Biochemist: The target is a class 3 adenylate cyclase from Actinomycetes.

Target sequence: MDTSADVPRHRAIVAVDIEDSTKRTNSVRTRLRTVLFELLDEALAAGGIGRKHRDPFVDRGDGALCLIRPFDQLPKTLLLTTVVPALAVLLEKHAESRPELAFRLRVAVHAGEVHRDSRASYGEDVDIACRLVDAPELKRRLRETTAPLALAVSQEIHRAVVRHGYPGIDRAAFTQAVHIKLGEERLRGWLYTPEAGEPEEGLTA

Starting minibinder sequence: MSKKERKKEIKKSLDELIKLVKSAEDGGLNSYGIAIYLKRIMRQYGFKSLEEAKEFIKKNFDGDKLEELKSFLRIAKKIS

Structural biologist: All structures and effects on binding here are computed, not measured.

Biochemist: Suppose someone swaps Glu51Thr into the binder. Is that a predicted upgrade?

Structural biologist: No, more of a wash. In helix 3, Glu51 has no stable contact with the target. Threonine hydrogen-bonds to the backbone of target Leu203, but that bond near the chain's end seems worth little. The starting design remains the current lead.

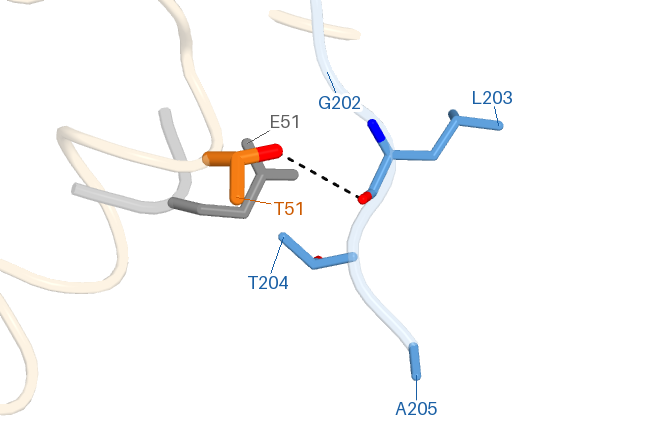
Binder Glu51Thr near target Leu203, with the old side chain gray, the new one orange and target residues blue. Dashes in these pictures mark polar contacts in a single prediction; the text counts only contacts that most of the models share.

Biochemist: Is Asp26Glu expected to enhance or reduce affinity?

Structural biologist: Neither, so it is not kept. Both acids form a salt bridge from this binder loop to target Lys52. Elsewhere, packing gained on target Pro167 and Asp170 may offset lost hydrogen bonds to the Thr81 and Gly168 backbones.

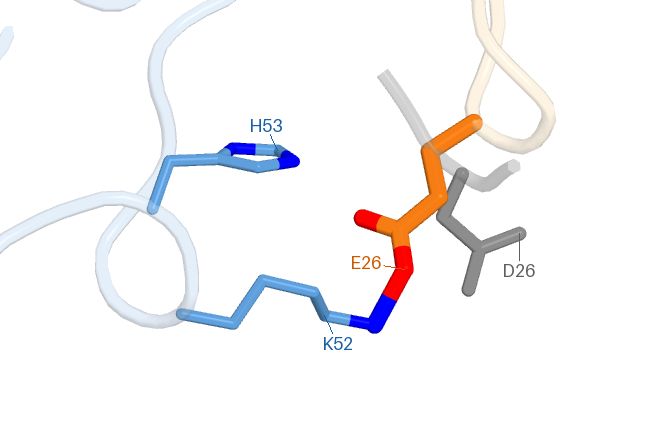
Binder Asp26Glu beside target Lys52 and His53.

Biochemist: Are Gly27Asn, Asn30Met and Ser49Asn together harmful or helpful to the modelled complex?

Structural biologist: Harmful, and we discard them. The original loop residues only graze the target: Gly27 at Gly48, Asn30 at Ala45 and Ala46, and Ser49 at Gly202. The mutant has no reliable docking arrangement, so I cannot trace the damage to one substitution.

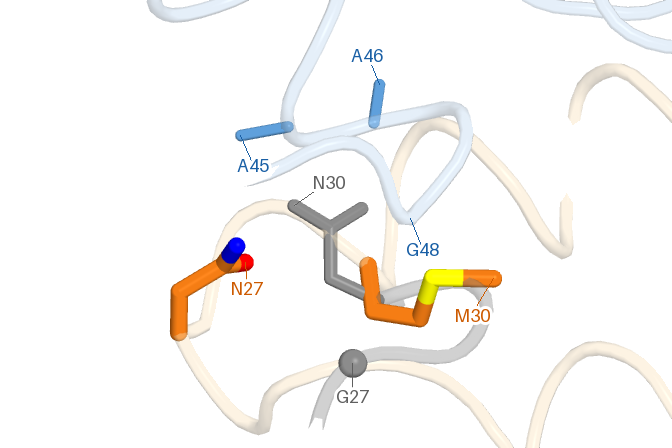
Binder Asn30Met and Gly27Asn with target Ala45, Ala46 and Gly48.

Biochemist: What is the expected affinity change for Arg43Gly with Leu50Ala?

Structural biologist: None to speak of, so the current lead stands. Position 43 in helix 2 just brushes target Pro199 either way. In helix 3, alanine packs against target Leu203, which Leu50 hardly reaches. Neither long side chain appears essential.

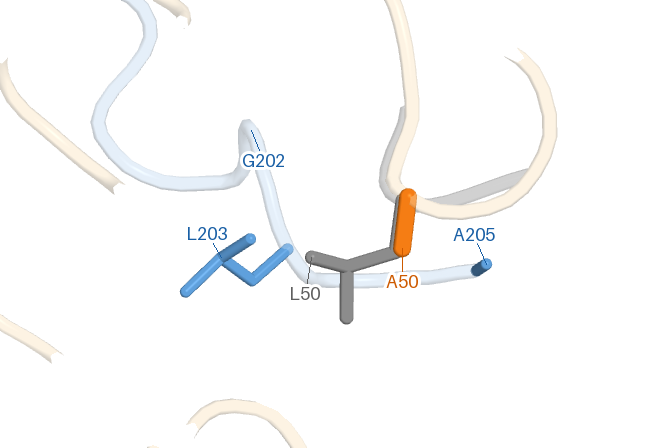
Binder Leu50Ala near target Gly202, Leu203 and Ala205.

Biochemist: Would Arg40Gln with Phe72Ile disrupt predicted binding?

Structural biologist: No, it greatly enhances it, and this mutant becomes the current lead. Arg40 in helix 2 hydrogen-bonds to target Tyr192 and the backbones of Thr81 and Gly168. Glutamine gives up those bonds and packs against Thr81, Pro85 and Gly168. The binder shifts, and its Tyr37 gains a hydrogen bond to the target's Pro167 backbone.

A shorter, neutral side chain may seat helix 2 better. Position 72 in helix 4 makes no consistent target contact, but it could affect the binder's own packing, so the credit belongs to the pair.

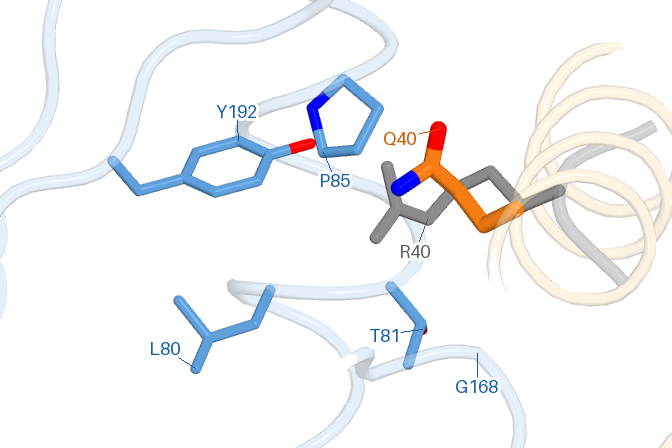
Binder Arg40Gln among target Thr81, Pro85, Gly168 and Tyr192.

Biochemist: Against the current lead, does Leu20Arg have improved predicted binding?

Structural biologist: Yes, and we carry it forward. In the shifted arrangement, Leu20 of helix 1 only skims target Leu78. Arginine packs against that leucine and hydrogen-bonds to the backbone of target Gln73, probably because it combines a long aliphatic stem with a polar tip. Binder Asp26 also gains hydrogen bonds to His53 and Gln73, although Tyr37 loses its bond to Pro167.

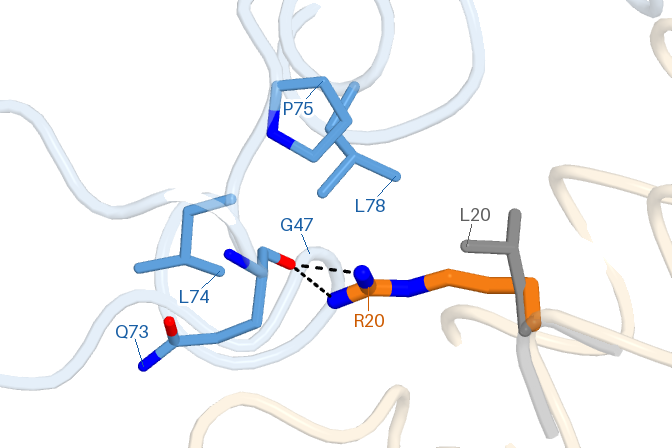
Binder Leu20Arg near target Gln73, Pro75 and Leu78.

Biochemist: Suppose we add Asp26Asn and Gln40Val. Would the predictions call that an upgrade?

Structural biologist: No, a severe downgrade, which we reject. No dependable complex emerges. Asparagine lacks the charge for Asp26's salt bridge to target Lys52, and short, branched valine may not reach across Thr81, Pro85 and Gly168 as glutamine does. Either or both could be responsible.

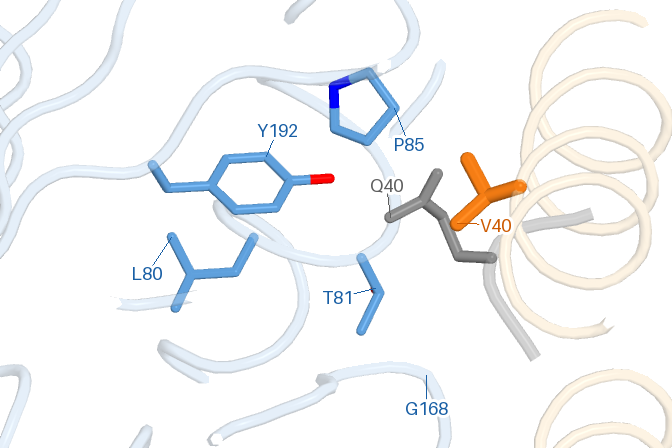
Binder Gln40Val with target Thr81, Pro85 and Gly168.

Biochemist: On the current lead, is Asp26Glu expected to be affinity-enhancing or affinity-reducing?

Structural biologist: Reducing, so aspartate stays. Glutamate keeps the salt bridge to target Lys52 but loses the hydrogen bonds to His53 and Gln73. The starting design lacks those bonds, which may be why the extra methylene is harmless there and costly here.

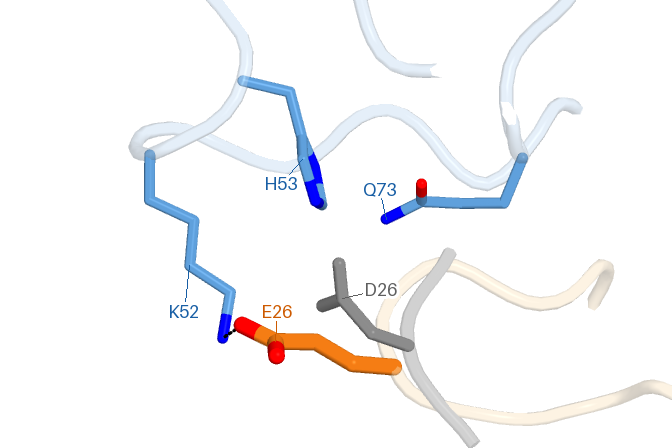
Binder Asp26Glu with target Lys52, His53 and Gln73.

Biochemist: Is Lys48Phe with Ser49Val predicted to harm or help the complex?

Structural biologist: To harm it badly, so both are dropped. The original loop residues lightly touch target Leu203, and neither hydrophobic replacement finds a steady partner. The binder moves, losing Arg20's bond to target Gln73 and the packing of Ser13 and Glu16 on Pro167. The local contacts don't explain so large an effect.

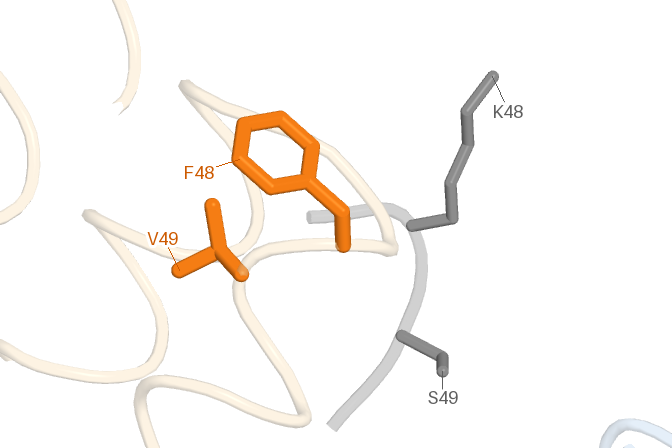
Binder Lys48Phe and Ser49Val, with the old binder laid onto the new pose and no target residue close enough to draw.

Biochemist: What affinity change is expected from Tyr32Leu, Tyr37Phe and Asp62Ser?

Structural biologist: An increase, making this the current lead. In helix 2, Leu32 keeps the tyrosine's packing on target Ala86 and Leu90 while trading Val89 for Ala46. Phe37 keeps Thr81 and adds Pro167. These largely nonpolar surfaces plausibly suit side chains with no hydroxyl to bury. Loop position 62 has no lasting target contact before or after, and none of the three is tested alone.

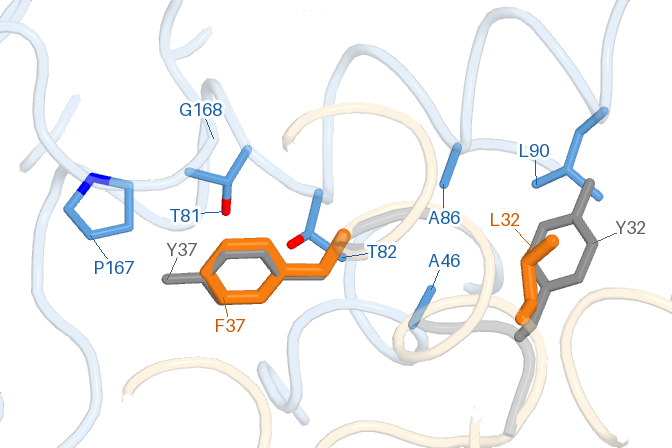
Binder Tyr32Leu and Tyr37Phe with target Ala46, Thr81, Ala86, Leu90 and Pro167.

Biochemist: Would Leu29Ala with Asn30Thr disrupt binding in the model?

Structural biologist: Yes, it weakens it, and we leave them out. Leu29 rests on target Gly47, whereas alanine only grazes that stretch. Thr30 packs on Ala46 as asparagine does. The binder shifts, and Asp26 loses its links to target Lys52, His53 and Gln73. Leucine's bulk may brace this loop, though threonine could share the blame.

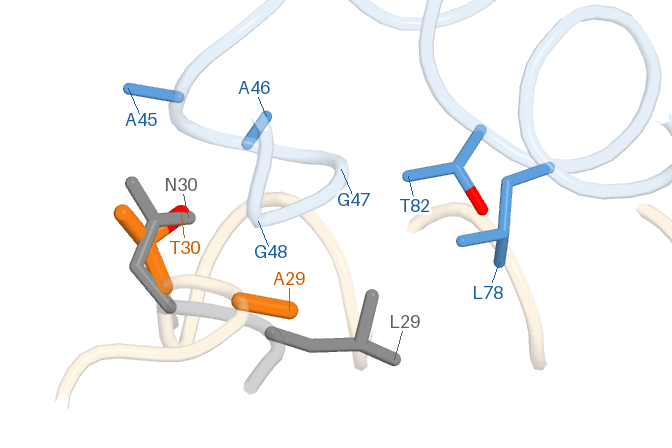
Binder Leu29Ala and Asn30Thr near target Ala45, Ala46, Gly47 and Gly48.

Biochemist: Compared with the current lead, do Glu16His, Gly33Asn and Ser80Ala improve predicted binding?

Structural biologist: No, it declines sharply, so they are not kept. His16 packs on target Pro167 as glutamate does, and binder position 80 has no steady contact either way. Gly33 in helix 2 barely meets target Ala46 and Thr82, while asparagine packs on both and hydrogen-bonds to the Ala46 backbone. Yet the binder shifts, breaking Arg20's bond to Gln73 and Asp26's links to Lys52 and His53. A side chain at 33 may act as a wedge, but this mutant doesn't isolate that.

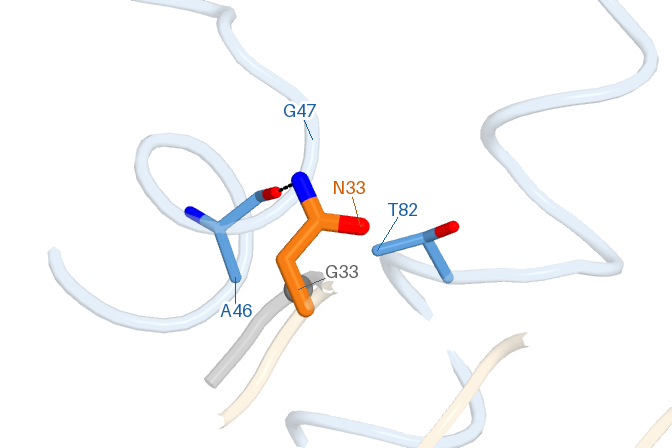
Binder Gly33Asn beside target Ala46, Gly47 and Thr82.

Biochemist: Suppose someone introduces Gly27Thr. Is that a computed upgrade?

Structural biologist: No, about even, so glycine stays. Threonine packs against target His53, Gln73 and Leu74, where glycine offers little contact. Its binder neighbor Asp26 loses the hydrogen bonds to His53 and Gln73, so gain and loss may cancel.

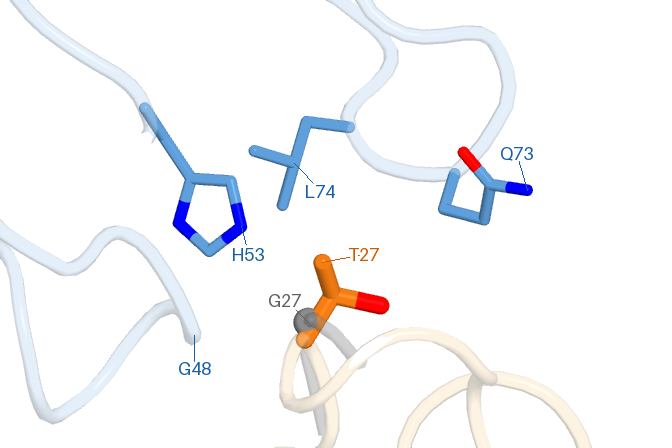
Binder Gly27Thr with target His53, Gln73 and Leu74.

Biochemist: Is the combination of Arg20Gln, Gly27Asp and Asn30Leu expected to enhance or reduce affinity?

Structural biologist: To reduce it greatly, and we reject it. Gln20 loses arginine's contacts with target Gln73 and Leu78, Asp27 finds no stable partner, and Leu30 loosens the packing on Ala46. The binder shifts, and Asp26 lets go of Lys52 and His53. Glutamine's shorter reach is one plausible cause among three.

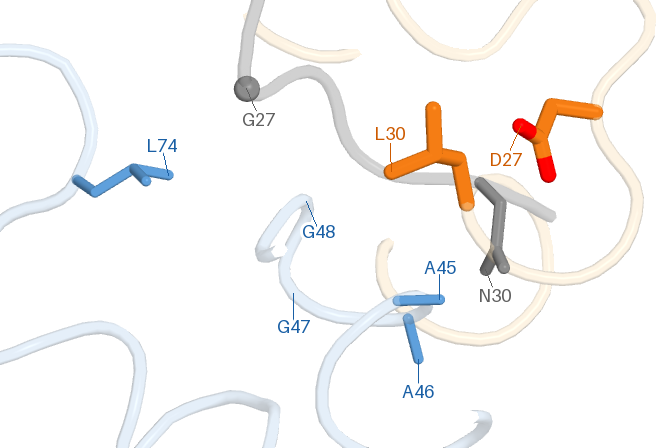
Binder Asn30Leu and Gly27Asp near target Ala46, Gly47, Gly48 and Leu74.

Biochemist: Is Lys54Arg harmful or helpful to the predicted complex?

Structural biologist: Roughly neutral, so lysine stays. Neither basic residue engages the target consistently from this spot in helix 3. Binder Arg43 gains packing on target Glu195, without evident benefit.

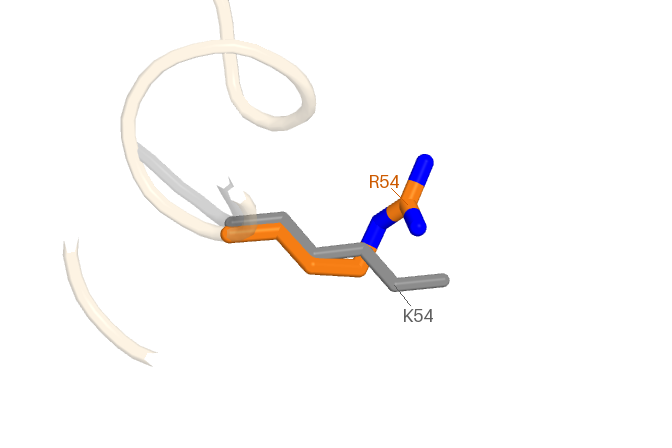
Binder Lys54Arg, with no target residue close enough to draw.

Biochemist: Which design is best overall?

Structural biologist: The one carrying Leu20Arg, Tyr32Leu, Tyr37Phe, Arg40Gln, Asp62Ser and Phe72Ile. It is predicted to bind far better than the starting design, with a confidently modelled interface.

Final sequence: MSKKERKKEIKKSLDELIKRVKSAEDGGLNSLGIAIFLKQIMRQYGFKSLEEAKEFIKKNFSGDKLEELKSILRIAKKIS

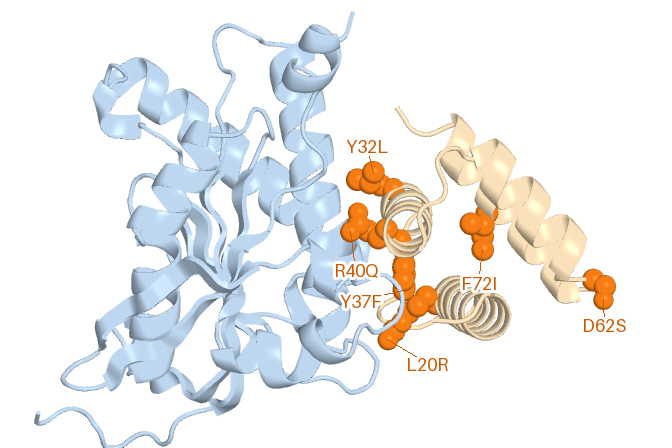
The whole final complex, with the target pale blue, the binder pale orange and side chains that differ from the start as orange spheres.

Biochemist: What does this target want from a binder?

Structural biologist: The predictions favor a mostly nonpolar face on binder helix 2: Leu32 against target Ala46, Ala86 and Leu90, Ile36 against Thr82, Pro85, Ala86 and Val89, and Phe37 against Thr81 and Pro167. Neutral Gln40 lies over Thr81, Pro85 and Gly168, while Gln44 hydrogen-bonds to the backbone of the target's Gly165 to Ile169 loop. Binder Ser13 and Glu16 also cover Pro167.

They also favor two charged anchors: a long arginine at 20, reaching target Leu78 and the Gln73 backbone, and a short acid at 26, engaging Lys52, His53 and Gln73. The evidence is most direct here, because both positions have single substitutions.

They argue against lengthening Asp26 once its hydrogen bonds are in place. More tentatively, since these substitutions come in combinations, they disfavor neutralizing Asp26, shortening Arg20 or Leu29, putting valine at 40, enlarging Gly33 and making positions 48 and 49 hydrophobic. The helix 3 substitutions offer little, and new contacts tend not to pay when they cost the anchors theirs.